# A nanobody against a Flavobacteriales DUF721 protein

The target is a DUF721 domain-containing protein from Flavobacteriales, and the sequence here may represent just one domain of it.

Target sequence: MKRINETSSIKEVLNSFFNQKQINQGVVNSKIGIAWKKTAGNQLSKYTKDIYLKKNTLFIRVSNPMLKEEISYSKKKIIELINSELEKDIVEKIVLL

The binder is a 120-residue nanobody (VHH), numbered sequentially along its chain rather than by an antibody scheme.

Starting nanobody: QVQLQESGGGLVQAGGSLRLSCAASGSISGILMMDWDRQAPGKQRELVATIFSNGKIKYADSVKGRFTISRDNAKNTVYLQMNSLKPEDTAVYYCNAFKLLSDSGFREYWGQGTQVTVSS

Co-folded model of the target and the binder:
Amino acid sequence: MKRINETSSIKEVLNSFFNQKQINQGVVNSKIGIAWKKTAGNQLSKYTKDIYLKKNTLFIRVSNPMLKEEISYSKKKIIELINSELEKDIVEKIVLL
Amino acid sequence: QVQLQESGGGLVQAGGSLRLSCAASGSISGILMMDWDRQAPGKQRELVATIFSNGKIKYADSVKGRFTISRDNAKNTVYLQMNSLKPEDTAVYYCNAFKLLSDSGFREYWGQGTQVTVSS
Repeated sequence: MKRINETSSIKEVLNSFFNQKQINQGVVNSKIGIAWKKTAGNQLSKYTKDIYLKKNTLFIRVSNPMLKEEISYSKKKIIELINSELEKDIVEKIVLL
Repeated sequence: QVQLQESGGGLVQAGGSLRLSCAASGSISGILMMDWDRQAPGKQRELVATIFSNGKIKYADSVKGRFTISRDNAKNTVYLQMNSLKPEDTAVYYCNAFKLLSDSGFREYWGQGTQVTVSS
């Protein structure tokens, strides 16, 4: 049995064009949560209901209106910080939900 | 609550070097990134270099290979080593710190700037 992809034998079959893209997107979305927590700290993370990347737009749902306003004034710096944590310039825009 | 003091500017001939310093004091825990920005007469302020709290560094294309940003944590100081200076590098250079506040939110702090003049 191949070790490279055995658990992965399904993954190796799914290691087709589609699964590669799907896996990469899932990894990016997992990293977004980690990067946001590092950038926002414990307080903002506590009030963040949802965060995800769709193409180059980062969507953030924050339950506190005052924190939402604070994020809105700092979008450019937050984008730079998130991209630094991702080690990739993928986020171009933030939308606050 | 963060004070930033730039130093090291001055007049230098083209091809020369200067090292700028930005000493940070006050409530400096929670700083997420520090920048060097510059503003030439009649132009908008532009980003020159960034150092992030995780140690990553970013440069504007116009200064890559000539400028180096660095940090001395023992002195709470960020440096900009500027080599191979050109007349177009003439500007007021500003230090900037972006900080996460302990109870929520973000705050940006600026130094007063230091003049760099590069003569041909």

The site is mostly helical. It spans the target's Lys38 to Tyr47 and Leu67 to Glu85, plus the loop residues Glu87 and Asp89, and it mixes greasy side chains with charged ones. All structures and outcomes described here come from model predictions, and none has been measured.

Each round changes the current lead, the best nanobody so far, in or beside its binding loops, CDR1, CDR2 and CDR3.

## Along CDR3

Round 1 puts alanine in place of Asp103, and the predicted strength of binding shrinks. The aspartate only grazes the target's Gln43, yet the model cannot place the variant with confidence. So faint a contact does not explain the loss. The starting design remains the lead.

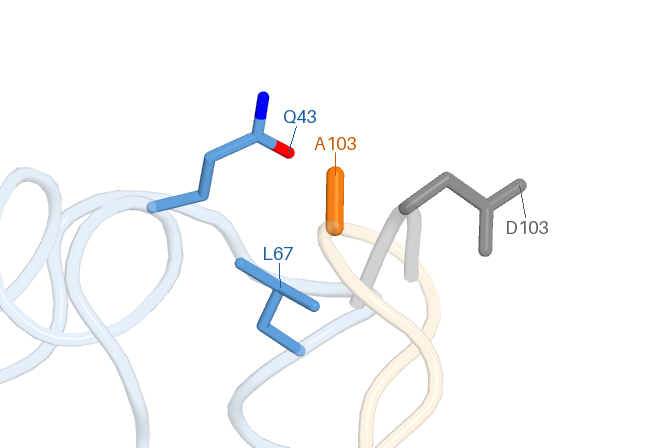
Alanine in place of Asp103 near the target's Gln43 and Leu67, with the old side chain gray, the new one orange and target residues blue. In every panel, a dashed line is a polar contact in that particular model; a bond that most other predictions lack is treated as absent in the text.

Round 2 combines lysine in place of Asn96 with valine in place of Leu100, which the model says likely diminishes binding a great deal. Asn96 hydrogen-bonds to the target's Lys77, and Leu100 rests on its Ala40. The variant has no reliable pose and is dropped. A lysine facing another lysine could be repelled, though the valine may share the blame.

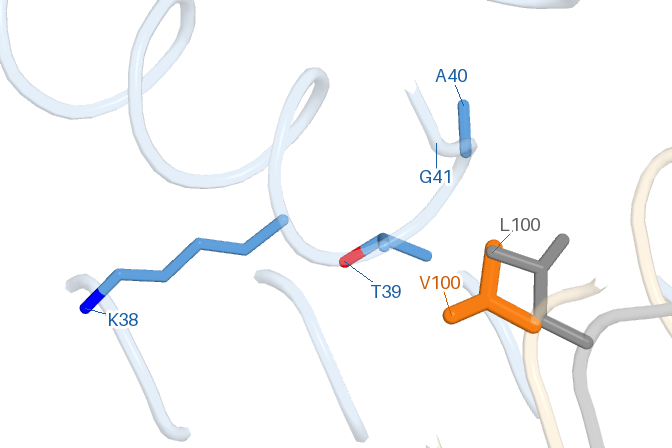
Valine in place of Leu100, beside the target's Lys38, Thr39, Ala40 and Gly41.

The round 3 variant, with tryptophan in place of Ser104 and methionine in place of Glu108, is predicted to bind less avidly than the current lead. Ser104 merely brushes the target's Leu67, while Glu108 forms a salt bridge, a pairing of opposite charges, with its Lys77. The new pose is uncertain. Either the lost charge or the added bulk could be responsible, and neither change is kept.

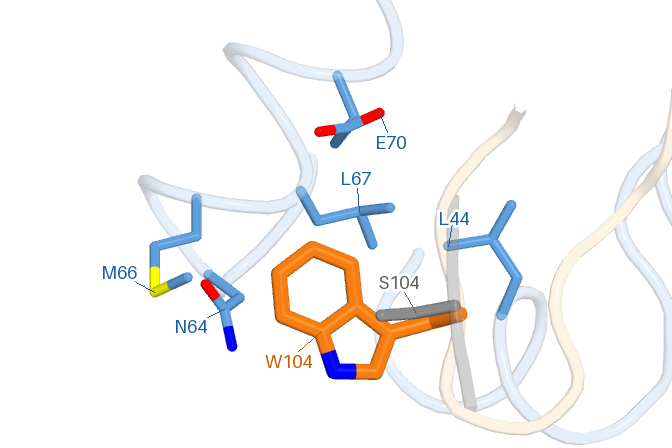
Tryptophan in place of Ser104, with the target's Leu44, Asn64, Met66, Leu67 and Glu70.

## CDR2 and the hydrophobic centre

Round 4 pairs arginine in place of Lys56 with alanine in place of Asp103, and the upshot is better predicted binding. Lys56 in CDR2 hardly reaches the target's Ser84 and Glu87. Arginine, with its broad charged tip, lies against both, hydrogen-bonds to the Ser84 backbone and forms a salt bridge with Glu87. Ala103 still only grazes the target's Gln43. Since the alanine alone fares worse in round 1, the gain appears to come from arginine. Both changes enter the lead.

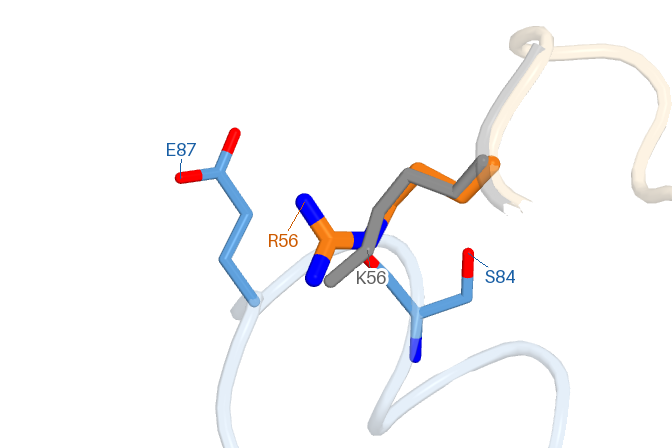
Arginine in place of Lys56, next to the target's Ser84 and Glu87.

With tyrosine in place of Phe98 in round 5, the computed strength of binding shrinks sharply. This CDR3 phenylalanine nestles against the target's Ser74, Lys77 and Leu81. Tyrosine adds only a hydroxyl, but the model no longer finds a convincing pose, which suggests a snug spot that suits a plain ring. Phe98 stays.

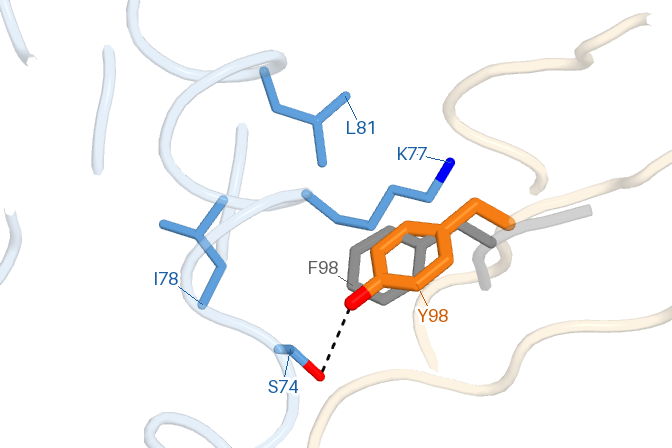
Tyrosine in place of Phe98, among the target's Ser74, Lys77, Ile78 and Leu81.

Round 6 brings leucine in place of Lys58 and leucine in place of Phe106, which according to the model likely diminishes binding severely. Lys58 pairs with the target's Asp89, and Phe106 covers its Thr39 and Ile78. The variant gives up both a charge and a broad ring, so its uncertain placement cannot be traced to either alone. It is set aside.

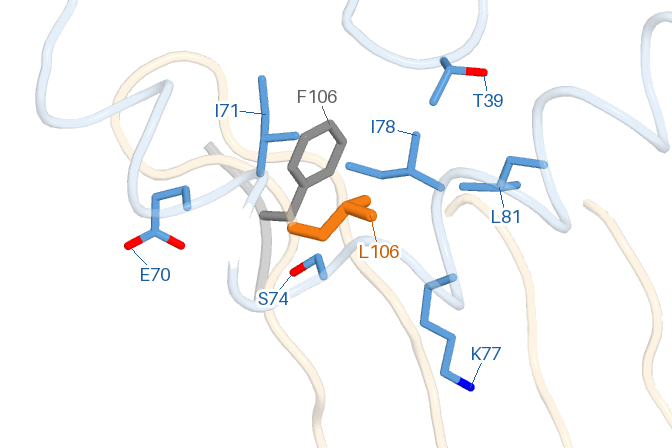
Leucine in place of Phe106, laid onto the earlier design's pose, with the target's Thr39, Glu70, Ile71, Ser74, Lys77, Ile78 and Leu81.

The round 7 variant, with alanine in place of Met33 and leucine in place of Phe98, is expected to bind far less avidly than the current lead. Met33 in CDR1 lies across the target's Lys77, Glu80 and Leu81, sharing the lysine and leucine with Phe98. Shrinking both side chains plausibly hollows out this patch. No dependable pose emerges, and the lead stands.

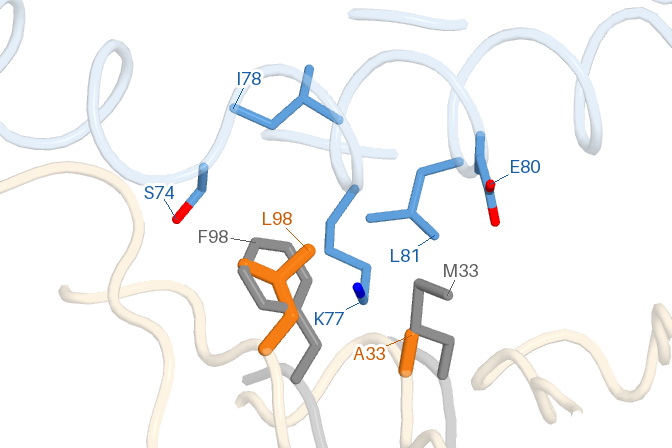
Alanine in place of Met33 and leucine in place of Phe98, facing the target's Ser74, Lys77, Ile78, Glu80 and Leu81.

## Where CDR1 and CDR3 meet the helices

Round 8 tries asparagine in place of Leu101 and tryptophan in place of Glu108, and the prediction comes down to much worse binding. Leu101 has no lasting contact with the target, whereas Glu108 pairs with its Lys77. The variant cannot be placed reliably and is discarded. As in round 3, the missing acid is a suspect, but a second change clouds the comparison.

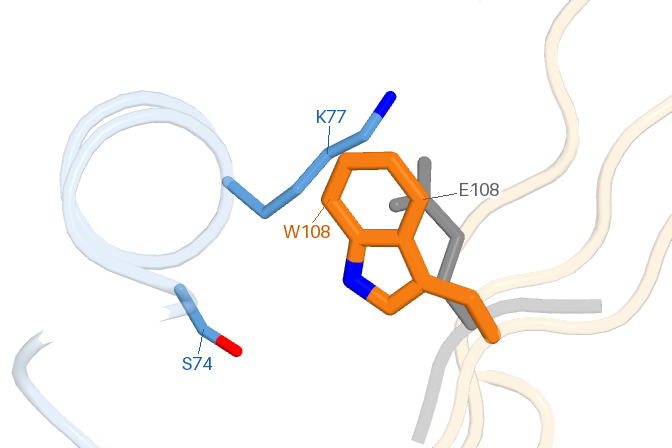
Tryptophan in place of Glu108, near the target's Ser74 and Lys77.

For round 9, asparagine in place of Leu32 with alanine in place of Met33, the modelled strength of binding shrinks greatly. Both original side chains lean on the target's Leu81. Making one polar and cutting the other short probably strips cover from that leucine, although the pose is too uncertain to show it. Neither change is retained.

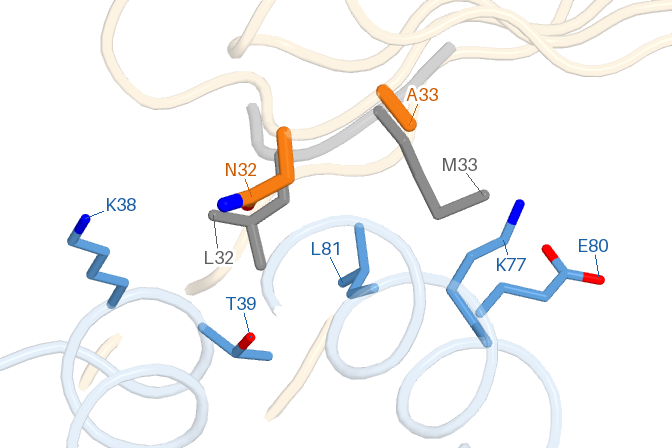
Asparagine in place of Leu32 and alanine in place of Met33, with the target's Lys38, Thr39, Lys77, Glu80 and Leu81.

Round 10 uses tyrosine in place of Met33 and tyrosine in place of Phe98, and the model indicates that this likely diminishes binding drastically. Both positions pack against the target's Lys77 and Leu81 in the lead, while the variant has no trustworthy pose. Tyr98 is already very costly alone, so this says little about Tyr33. The lead is unchanged.

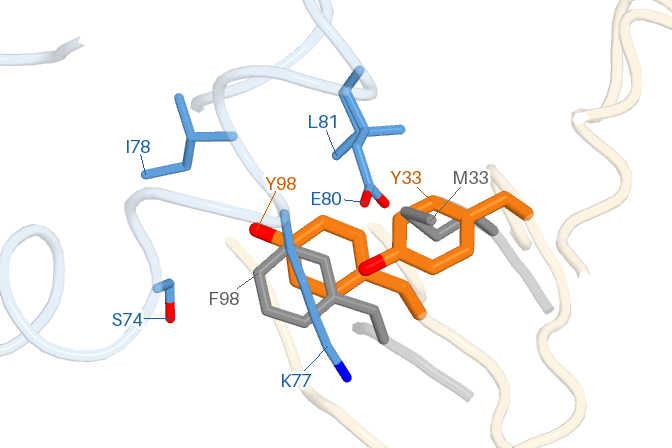
Tyrosines in place of Met33 and Phe98, beside the target's Ser74, Lys77, Ile78, Glu80 and Leu81.

The round 11 variant, with asparagine in place of Leu100, is predicted to bind more avidly than the current lead. Leucine simply rests on the target's Ala40. Asparagine keeps that contact and adds hydrogen bonds to the backbone of the target's Thr39 and Ala40. Exposed backbone offers polar groups that a leucine side chain cannot satisfy, which probably explains the gain. Elsewhere, the binder's Phe106 now touches Ala40, and its Asp35 no longer sits close to the like-charged target Glu80. Asn100 joins the lead.

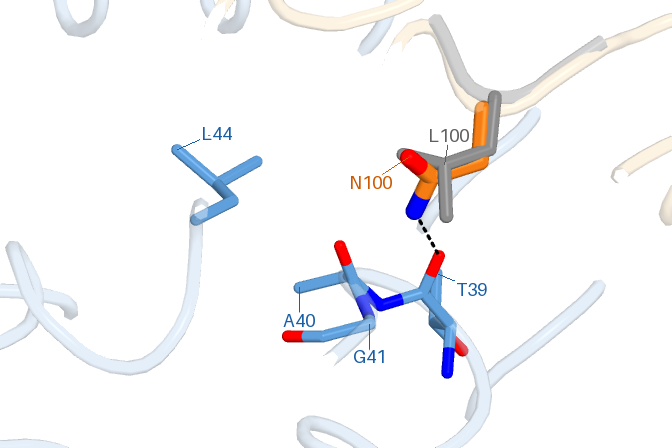
Asparagine in place of Leu100, alongside the target's Thr39, Ala40, Gly41 and Leu44.

Round 12 puts tryptophan in place of Phe98, and the verdict is far worse predicted binding. The variant has no settled pose. Its larger ring may not fit where phenylalanine meets the target's Ser74, Lys77 and Leu81, in keeping with the tyrosine result. Phe98 remains.

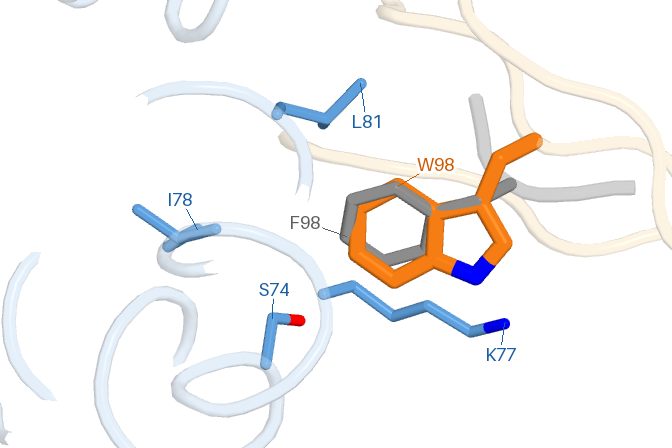
Tryptophan in place of Phe98, among the target's Ser74, Lys77, Ile78 and Leu81.

In round 13, with glycine in place of Ser102 and aspartate in place of Glu108, the predicted strength of binding grows. Ser102 packs against the target's Gln43, whereas glycine only skims Gln43 and Leu44. Next door, the backbone of the binder's Ala103 gains a hydrogen bond to Gln43, perhaps because glycine lets the loop resettle. The shorter Asp108 keeps the salt bridge to the target's Lys77 without glutamate's packing, and Phe106 loses its contact with the target's Ala40. The changes cannot be credited separately, and both carry forward.

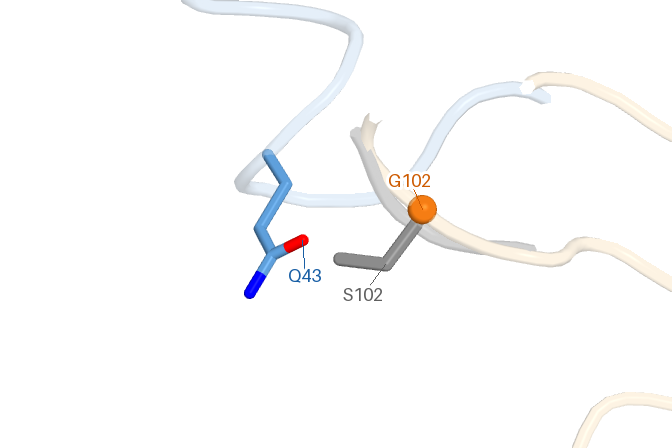
Glycine in place of Ser102, by the target's Gln43.

## Lys77 and the rim of the site

Round 14 places tyrosine in place of Asn96, which by the model's account likely diminishes binding by a wide margin. The ring leans on the target's Lys77, but asparagine's hydrogen bond to it disappears, as does the salt bridge from the binder's Asp108. Packing seems a poor substitute for polar partners around this charge. Asn96 is retained.

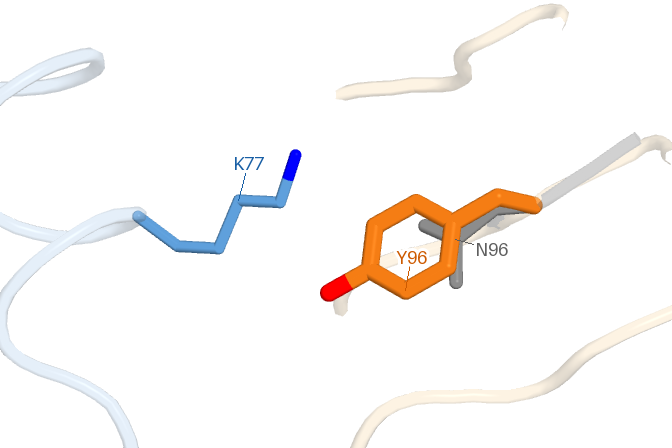
Tyrosine in place of Asn96, against the target's Lys77.

The round 15 variant, with tyrosine in place of Phe52, is expected to bind about as well as the current lead. Either ring sits on the target's Glu80, Leu81 and Ser84, and tyrosine adds a hydrogen bond to Glu80. That bond may only repay the cost of pulling both groups away from water. The lead keeps Phe52.

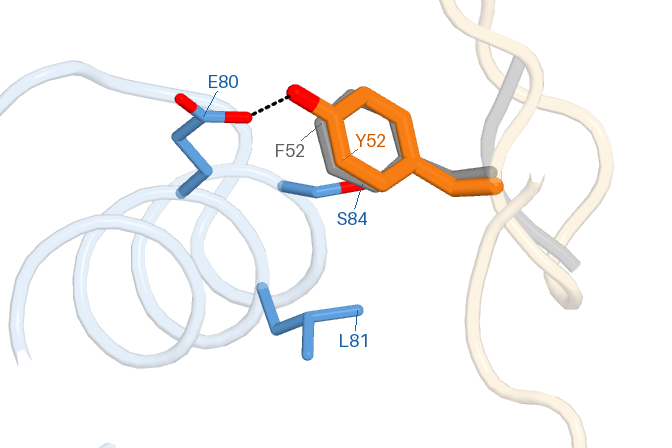
Tyrosine in place of Phe52, over the target's Glu80, Leu81 and Ser84.

Round 16 combines glycine in place of Asp35 with tyrosine in place of Phe98, and the bottom line is much worse predicted binding. Glycine forfeits the salt bridge to the target's Lys77 and makes no steady contact. Tyr98 still packs on the target's Lys77 and Leu81, and trades packing on Ser74 for a hydrogen bond. Given tyrosine's poor showing alone, the cost of losing Asp35 remains unclear. Both changes are dropped.

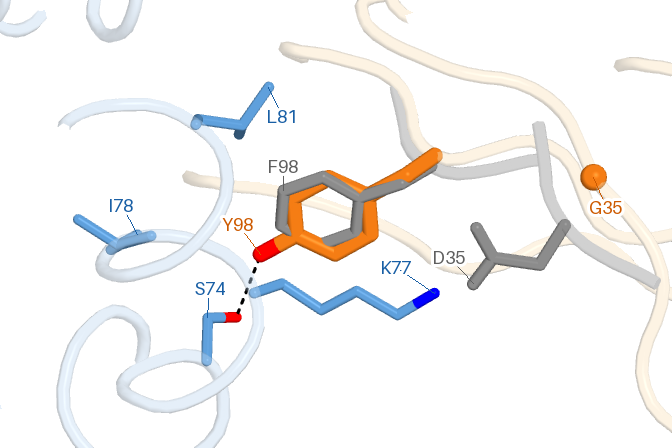
Glycine in place of Asp35 and tyrosine in place of Phe98, with the target's Ser74, Lys77, Ile78 and Leu81.

With glutamate in place of Gly102 in round 17, the computed strength of binding persists at about the same level. Where glycine makes only glancing contact, glutamate packs on the target's Gln43 and hydrogen-bonds to the backbone of its Asn42 and Gln43. However, the binder's Ala103 loses its hydrogen bond to Gln43, so the effects may cancel. Gly102 stays.

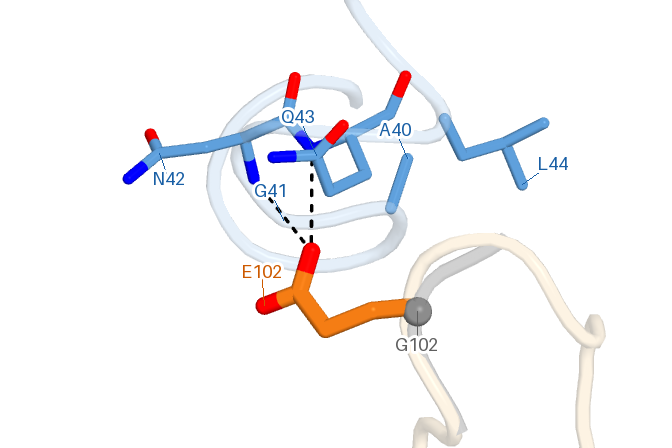
Glutamate in place of Gly102, near the target's Ala40, Gly41, Asn42, Gln43 and Leu44.

## The whole interface

The best design is the lead from round 13, carrying Arg56, Asn100, Gly102, Ala103 and Asp108. Its interface is modelled with confidence, and it is predicted to bind far better than the starting nanobody.

Final nanobody: QVQLQESGGGLVQAGGSLRLSCAASGSISGILMMDWDRQAPGKQRELVATIFSNGRIKYADSVKGRFTISRDNAKNTVYLQMNSLKPEDTAVYYCNAFKNLGASGFRDYWGQGTQVTVSS

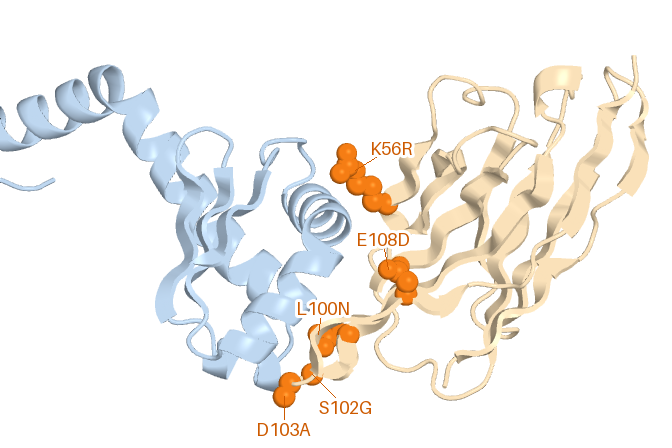
The final complex, with the target pale blue, the binder pale orange and the side chains that differ from the start as orange spheres.

## What this target wants from a binder

The predictions favor hydrophobic cover over the target's Leu81 and its neighbours, supplied by the binder's Leu32, Met33, Phe52 and Phe98, with Phe106 against the target's Thr39, Leu44, Ser74 and Ile78. Position 98 prefers phenylalanine to tyrosine or tryptophan, while position 52 accepts phenylalanine or tyrosine. Evidence for positions 32, 33 and 106 comes only from paired changes.

Around the target's Lys77, they favor polar partners: a small hydrogen-bonding side chain at binder position 96 and acids at 35 and 108, though neither acid is tested alone.

At the rim, they favor Asn100 against the target's backbone at Thr39 and Ala40, and Arg56 against its Ser84 and Glu87, although arginine's salt bridge is not seen in the final model. The binder's Asn54 hydrogen-bonds to the target's Ser84 and Glu85, and its Lys58 pairs with Asp89. Position 102 tolerates glycine or glutamate.

The models argue against enlarging Phe98, thinning the hydrophobic patch, or displacing the polar partners of the target's Lys77. They also caution against counting on an extra hydrogen bond, which may bring no net gain.